Target, bacteriophage lambda head decoration protein D from Desulfovibrio: MSKVTAHSYEFGLRFSELVIHEIDTRYSREKVMLAASCGDLGFGTVLTRDADGNYTALKEADGTLGDAKAVLIQTAPNADAPQEVTVLRGYAIINKNKLLFDSSVVKKDEAVQALHDLGFAIRAIEEVEDDV

Starting design, a 75-residue minibinder: GPTEREELLLAIYKAQLIQLLQLMDKYGRIAAEEGSKEAAAIADSLNKQVRKLREKYTDVYEELQRKLKEIAKHQ

Backbone model:
Amino acid sequence: MSKVTAHSYEFGLRFSELVIHEIDTRYSREKVMLAASCGDLGFGTVLTRDADGNYTALKEADGTLGDAKAVLIQTAPNADAPQEVTVLRGYAIINKNKLLFDSSVVKKDEAVQALHDLGFAIRAIEEVEDDV
Amino acid sequence: GPTEREELLLAIYKAQLIQLLQLMDKYGRIAAEEGSKEAAAIADSLNKQVRKLREKYTDVYEELQRKLKEIAKHQ
């Protein structure tokens, strides 16, 4: 009997599971630059923006949570140079249960509140659709 | 039909949101390009209006989804 090791199988979320509704994709979506060497990022990763305008995964250090600014709606493998990605910037209804956070993030509710303040509508939807 | 009110309101609120977002884009661009504090203040005011209208839109969207779920339950 063997045990299959799952390393990165869980990177992506399906778009429809995360994004319940977009008011208008011209305004809910934005192309931005991920910073170089920001790691492998999965679909639904909550992002912050650095002083140069490049995006990285939202992180928490010493009890301080960064500023949530966007939600990644693609996968993004680690790269040595900045790379263009598509994010949600707001004006969408999202399922917070499908958001991805860097392992450093403890204060997930504060990050979700910051997303709401940007113009997201936040829902918590359970995936129990077998019965309905 | 049973969802016509919500569908109409969503269309109206969406049109209003898009108009406000276009104005916010305009004044945000003016503020950045010209260093105008007046344009920045206008963009900030528009942003607040957008946030309030988004809440109305979301409330109606949820009511529509509730109605659609109820209709589907009885078919």
């Amino acid at each position: 009997m063997s045990k299959v090791t799952a390393h990165s199988y869980e990177f992506g979320l399906r778009f429809s599971e995360l994004v319940i509704h977009e008011i208008d994709t011209r305004y809910s979506r934005e192309k931005v630059m991920l910073a170089a060497s920001c790691g492998d990022l999965g679909f639904g990763t909550v992002l912050t923006r650095d002083a140069d305008g490049n995006y990285t995964a939202l992180k928490e250090a010493d009890g301080t949570l960064g500023d949530a600014k966007a939600v990644l709606i693609q996968t993004a493998p680690n790269a040595d140079a900045p790379q263009e990605v598509t994010v949600l910037r707001g004006y969408a209804i999202i399922n917070k249960n499908k958001l991805l956070f860097d392992s450093s993030v403890v204060k997930k509710d504060e990050a979700v509140q910051a997303l709401h303040d940007l113009g997201f509508a936040i829902r918590a939807i359970e995936e129990v659709e077998d019965d309905v | 039909g049973p969802t016509e009110r919500e569908e109409l309101l969503l269309a109206i609120y969406k049109a209003q949101l898009i108009q406000l977002l276009q104005l916010m884009d305009k004044y945000g661009r003016i503020a950045a390009e010209e260093g105008s504090k007046e344009a920045a203040a206008i963009a900030d005011s528009l942003n607040k209006q957008v946030r309030k209208l988004r809440e109305k839109y979301t409330d109606v969207y949820e009511e529509l989804q509730r109605k659609l779920k109820e209709i589907a339950k009885h078919q």

The site spans strands, loops and a little helix on the target. Its Ile23, Tyr27, Tyr91, Ile93 and Ala121 offer largely nonpolar surface, alongside His21 and the charged Asp24, Asp117 and Arg123. The binder meets it with positions 14, 17, 18 and 21 of helix 1 and one face of helix 2, from position 50 to 62.

However plausible they look, all structures and binding effects here are computed, not measured. Each candidate is built on the best design so far, the current lead, and compared with it. Replacements always refer to the binder.

## Candidate 1: p.Tyr61Asp

The binder's Tyr61, on helix 2, rests against target His21 and Ile93. With p.Tyr61Asp, predicted binding falls relative to the starting design. No reliable pose emerges, but a short, charged aspartate probably cannot cover the surface that the aromatic ring does.

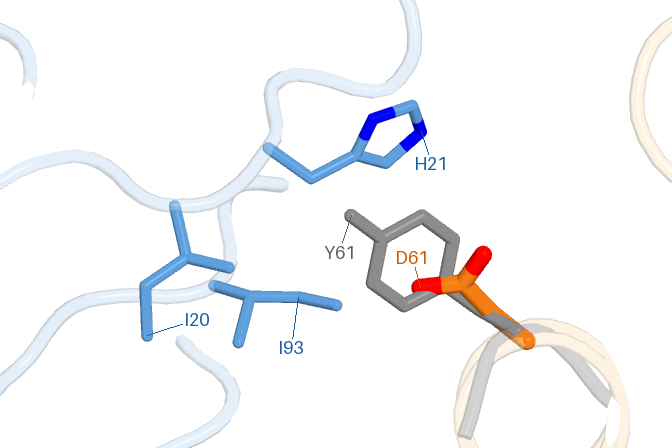
The p.Tyr61Asp variant laid onto the lead's pose, with the old side chain gray, the new one orange, and target Ile20, His21 and Ile93 blue. Throughout, dashed lines are the polar contacts of just the one model drawn; the discussion ignores those that don't recur across predictions.

## Candidate 2: p.Leu21Trp

On helix 1, Leu21 touches target Tyr27 and Tyr91. One would expect the p.Leu21Trp variant to bind about as tightly as the current lead, which stays in place.

Tryptophan keeps both contacts and reaches target Ile23. Binder Lys14 and Arg51 gain salt bridges to target Asp24 and Asp117, and binder Gln22 a hydrogen bond to Tyr27, while binder Val50 loses Tyr91. Extra contacts evidently need not add up to a better design.

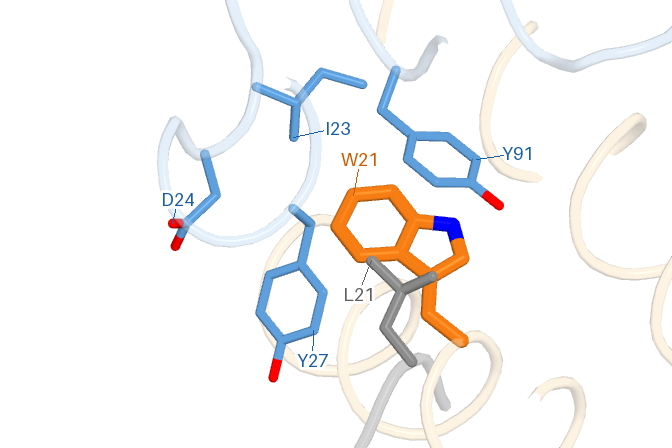
The p.Leu21Trp replacement beside target Ile23, Asp24, Tyr27 and Tyr91.

## Candidate 3: p.Tyr61Gln

Here glutamine replaces the ring lying against target His21 and Ile93. Introduced into this binder, p.Tyr61Gln is a predicted setback, and the complex cannot be modelled with confidence. Since a neutral side chain also loses ground, the missing ring is a likelier cause than charge alone.

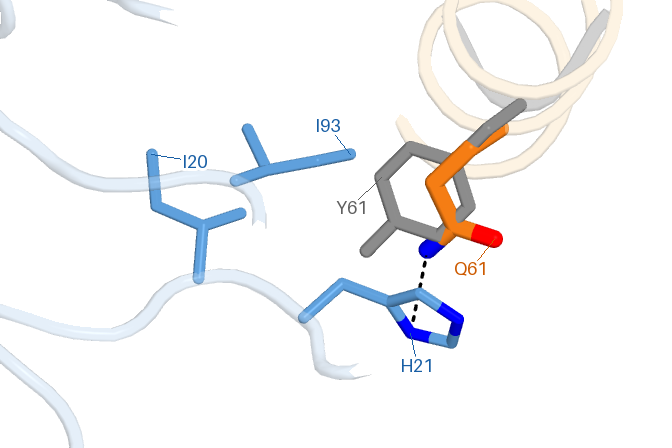
The p.Tyr61Gln replacement with target Ile20, His21 and Ile93.

## Candidate 4: p.Ile18His

Ile18 of helix 1 leans on target Tyr27. Introducing p.Ile18His lowers the computed affinity. The variant's placement is uncertain, though the more polar histidine may be a poorer partner for that ring than a branched hydrocarbon.

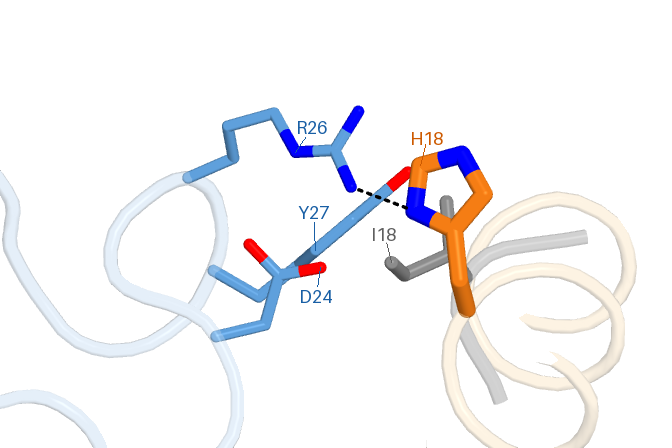
The p.Ile18His replacement near target Asp24, Arg26 and Tyr27.

## Candidate 5: p.Leu21Phe/p.Tyr57Val/p.Tyr61Trp

Binder Leu21 contacts target Tyr27 and Tyr91, binder Tyr57 hydrogen-bonds to target His21 and touches it and Ile23, and binder Tyr61 covers target His21 and Ile93. With all three replaced, modelled binding is down against the current lead. There is no dependable pose, and the loss cannot be assigned to any one replacement.

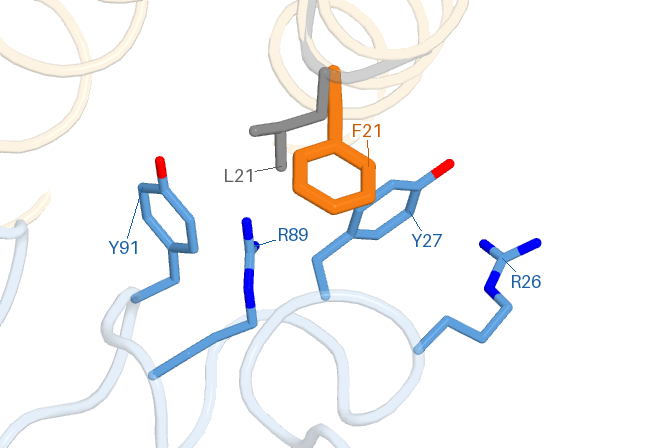
The p.Leu21Phe replacement, overlaid on the lead's pose, with target Arg26, Tyr27, Arg89 and Tyr91.

## Candidate 6: p.Val50Ile

Val50 on helix 2 sits against target Tyr91. The p.Val50Ile variant, one carbon larger, is expected to bind about as well as the current lead and is not kept. Isoleucine only grazes Tyr91, while binder Arg54 gains a hydrogen bond to target His116. The extra carbon appears to add little useful packing.

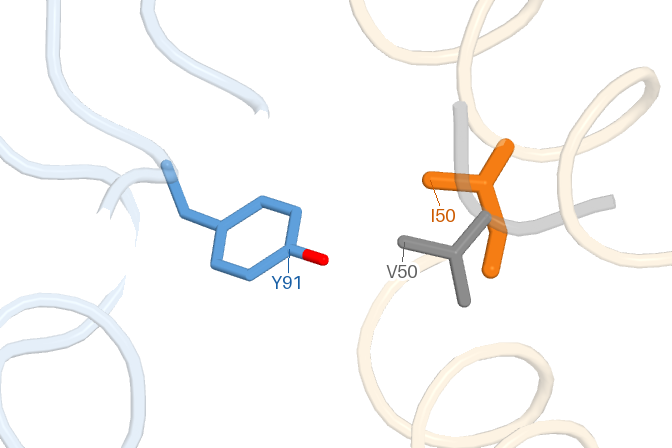
The p.Val50Ile replacement next to target Tyr91.

## Candidate 7: p.Leu21Ile

This replacement moves the branch point of the side chain touching target Tyr27 and Tyr91. In this binder, p.Leu21Ile is a predicted improvement, and the candidate becomes the current lead.

Isoleucine holds both tyrosines. Nearby, binder Gln22 now lies against Tyr27 and hydrogen-bonds to it, and binder Asp25 forms a salt bridge with target Arg89. The new shape may seat helix 1 so that its polar residues engage without sacrificing hydrophobic contact.

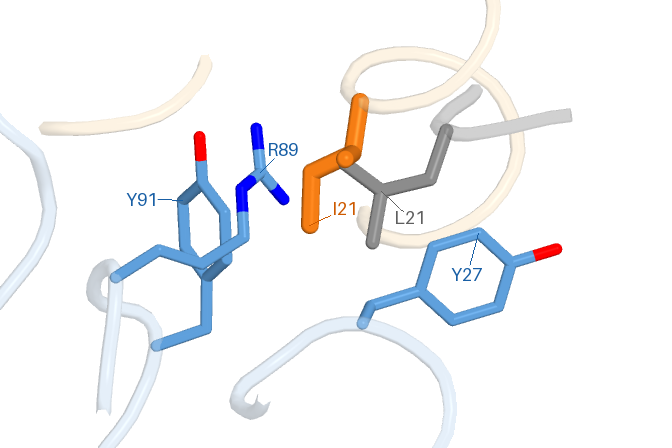
The p.Leu21Ile replacement among target Tyr27, Arg89 and Tyr91.

## Candidate 8: p.Lys14His/p.Val50Ala/p.Arg54Lys

In the current lead, Lys14 forms a salt bridge with target Asp24, Val50 meets target Tyr91, and Arg54 lies over target Gly119. Introducing the three replacements sharply lowers predicted affinity and leaves no trustworthy pose. A lost charge pair and reduced packing could both contribute, but their effects cannot be separated.

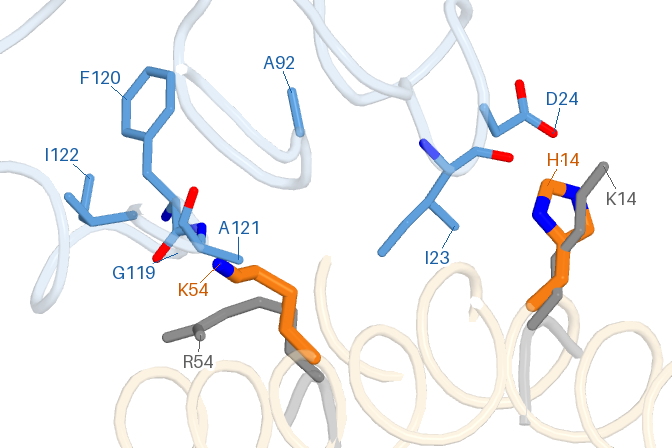
The p.Lys14His/p.Arg54Lys replacements, overlaid on the lead's pose, with target residues including Ile23, Asp24, Gly119 and Phe120.

## Candidate 9: p.Ile21Glu

Binder Ile21 nestles against target Tyr27 and Tyr91. With p.Ile21Glu, computed binding drops far below that of the current lead. The new contacts are uncertain, but burying a carboxylate against these rings would probably carry a high cost in lost hydration.

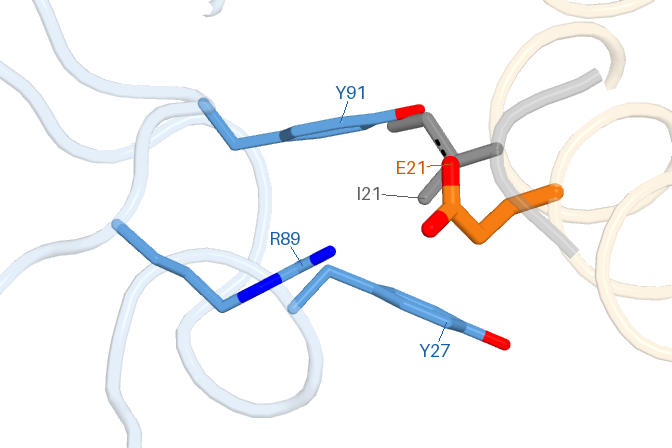
The p.Ile21Glu replacement with target Tyr27, Arg89 and Tyr91.

## Candidate 10: p.Lys14Trp

Lys14 on helix 1 both touches target Asp24 and pairs with its charge. One would expect the p.Lys14Trp variant to bind far more weakly than the current lead. No clear binding geometry is found. Tryptophan cannot form the salt bridge and may be too bulky beside this target loop.

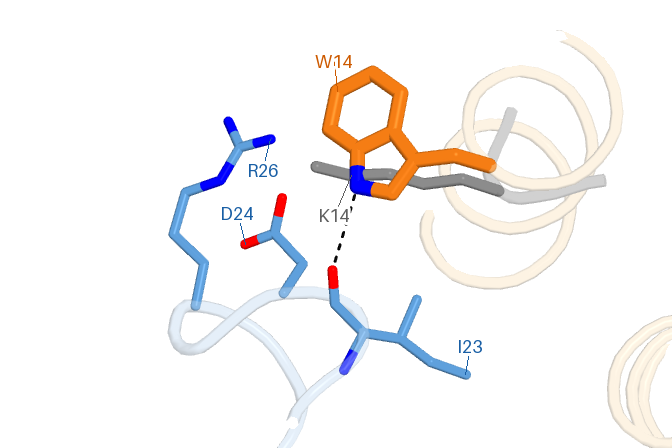
The p.Lys14Trp replacement near target Ile23, Asp24 and Arg26.

## Candidate 11: p.Arg51Tyr

Arg51 on helix 2 rests on target Asp117. Placed in this binder, p.Arg51Tyr is a setback for modelled binding. Tyrosine contacts target His116 instead, and binder Val50 loses touch with target Tyr91. The rigid ring may disturb how this part of the helix sits.

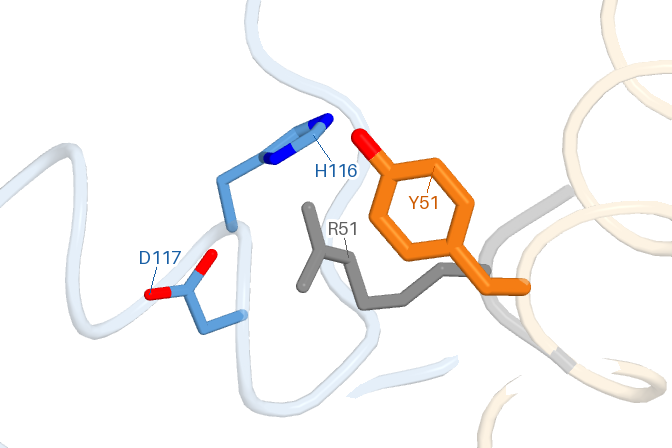
The p.Arg51Tyr replacement beside target His116 and Asp117.

## Candidate 12: p.Ile21Asp/p.Arg54Gly/p.Tyr61His

Binder Ile21 meets target Tyr27 and Tyr91, binder Arg54 meets target Gly119, and binder Tyr61 meets target His21 and Ile93. Replacing them together greatly reduces predicted affinity, with no convincing pose. This fits the earlier costs of an acid at 21 and of losing tyrosine at 61, and glycine may loosen the helix, but no single cause is isolated.

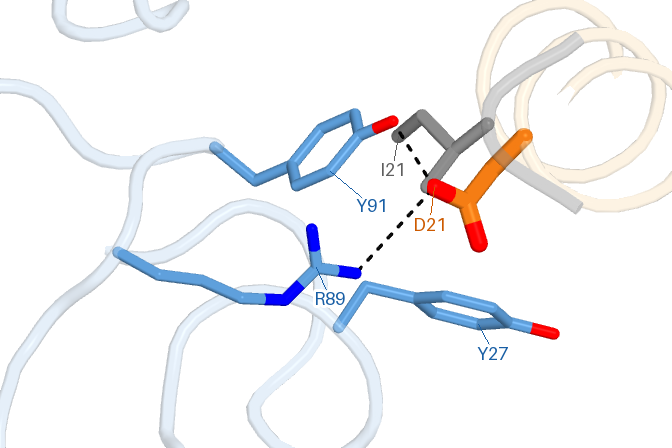
The p.Ile21Asp replacement with target Tyr27, Arg89 and Tyr91.

## Candidate 13: p.Arg54Val

The long, charged Arg54 extends from helix 2 to Gly119 in a target loop. With p.Arg54Val, predicted binding rises substantially, making this candidate the current lead.

Valine contacts target Ile23 instead, which binder Leu17 and Tyr57 also touch in the starting design. A compact nonpolar side chain plausibly completes this hydrophobic cluster and avoids the cost of confining a flexible, charged one.

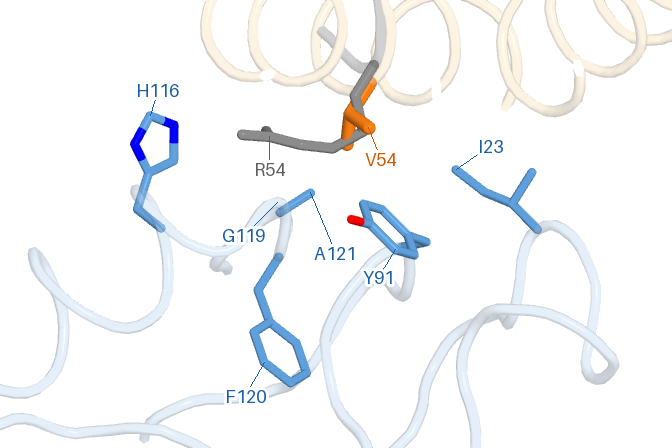
The p.Arg54Val replacement amid target Ile23, Tyr91, His116, Gly119, Phe120 and Ala121.

## Candidate 14: p.Val50Ile

Binder Val50, now one turn from Val54, still touches target Tyr91. The p.Val50Ile variant is expected to bind about as tightly as the current lead, so valine stays. Isoleucine makes the same contact, suggesting that either side chain serves.

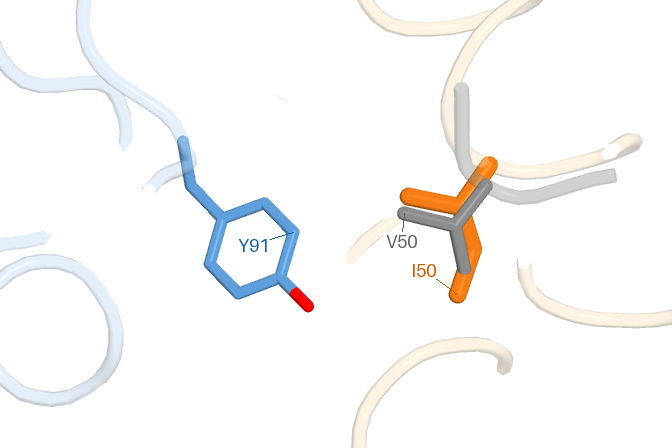
The p.Val50Ile replacement and target Tyr91.

## Candidate 15: p.Val54Leu

Leucine lengthens the side chain facing target Ile23. Introduced here, p.Val54Leu is a step back for predicted binding. It keeps Ile23 and adds target Gly119, Phe120 and Ala121, while binder Met24 reaches target Tyr91. These contacts do not explain the loss, although leucine may crowd a space that suits valine.

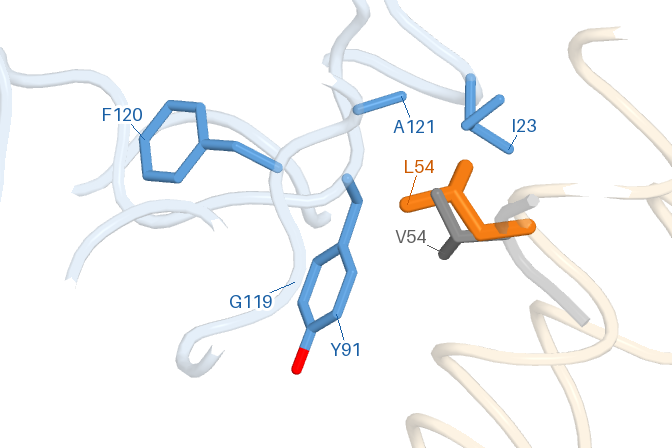
The p.Val54Leu replacement among target Ile23, Tyr91, Gly119, Phe120 and Ala121.

## Candidate 16: p.Gly28Arg/p.Val50Ile/p.Arg51Val

Gly28 on helix 1 has no lasting contact with the target. On helix 2, Val50 touches target Tyr91, and Arg51 lies against target Asp117, forming a salt bridge in the current lead. Introducing the three replacements raises computed affinity, and all are carried forward.

Binder Ile50 keeps Tyr91, Val51 touches Asp117 without the salt bridge, and the new Arg28 sits near the similarly charged target Arg89. The contacts offer no clear reason for the gain. Replacing glycine might steady helix 1, but only p.Val50Ile has been tested alone, and it makes little difference.

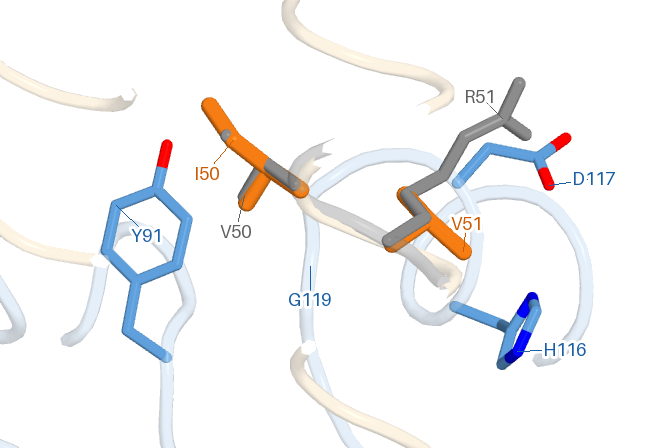
The p.Val50Ile/p.Arg51Val replacements with target Tyr91, His116, Asp117 and Gly119.

## Candidate 17: p.Tyr57Phe

Binder Tyr57 lies against target His21 and Ile23 and hydrogen-bonds to the histidine. With p.Tyr57Phe, predicted binding is essentially flat, and the current lead stands. Phenylalanine keeps both packing contacts without the hydrogen bond, while binder Asp59 gains a salt bridge to target Arg123. Either the hydroxyl matters little or the new pairing offsets its loss.

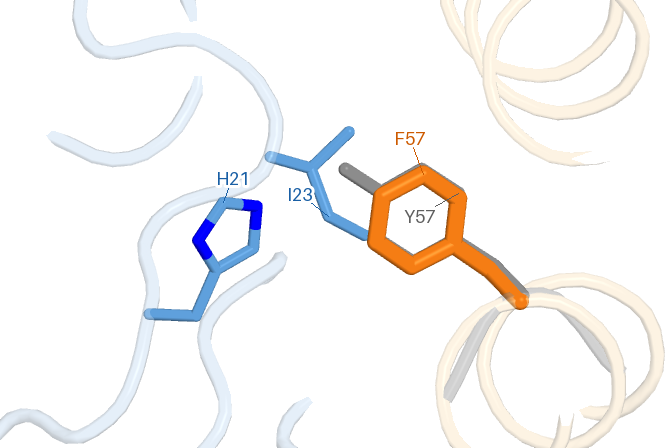
The p.Tyr57Phe replacement beside target His21 and Ile23.

## The overall lead

Candidate 16 ranks highest. It carries p.Leu21Ile/p.Gly28Arg/p.Val50Ile/p.Arg51Val/p.Arg54Val and is predicted to bind far better than the starting design, with a confidently modelled interface.

Its sequence: GPTEREELLLAIYKAQLIQLIQLMDKYRRIAAEEGSKEAAAIADSLNKQIVKLVEKYTDVYEELQRKLKEIAKHQ

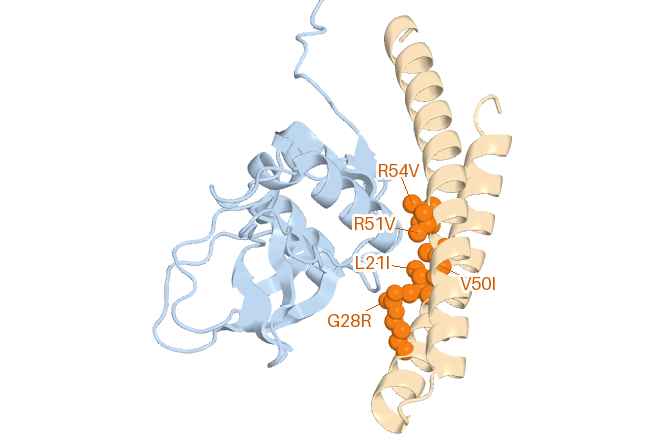
The whole final complex, with the target pale blue, the binder pale orange, and side chains that differ from the start as orange spheres.

For this target, the predictions favor a hydrophobic center where shape counts for more than bulk: binder Ile21 against target Tyr27 and Tyr91, binder Ile18 against target Tyr27, and a compact Val54 joining binder Leu17 on target Ile23. Further along helix 2, they favor tyrosine at 61, over target His21 and Ile93, and accept tyrosine or phenylalanine at 57. Position 50 takes valine or isoleucine.

Around that center, the favored design pairs binder Lys14, Asp25 and Glu62 with target Asp24, Arg89 and Arg123, respectively, although only the first of these positions is varied. Valine at 51 and arginine at 28 are supported only as part of a combination. The predictions argue against an acid at 21, tryptophan at 14, histidine at 18, tyrosine at 51, aspartate or glutamine at 61, and the longer leucine or arginine at 54.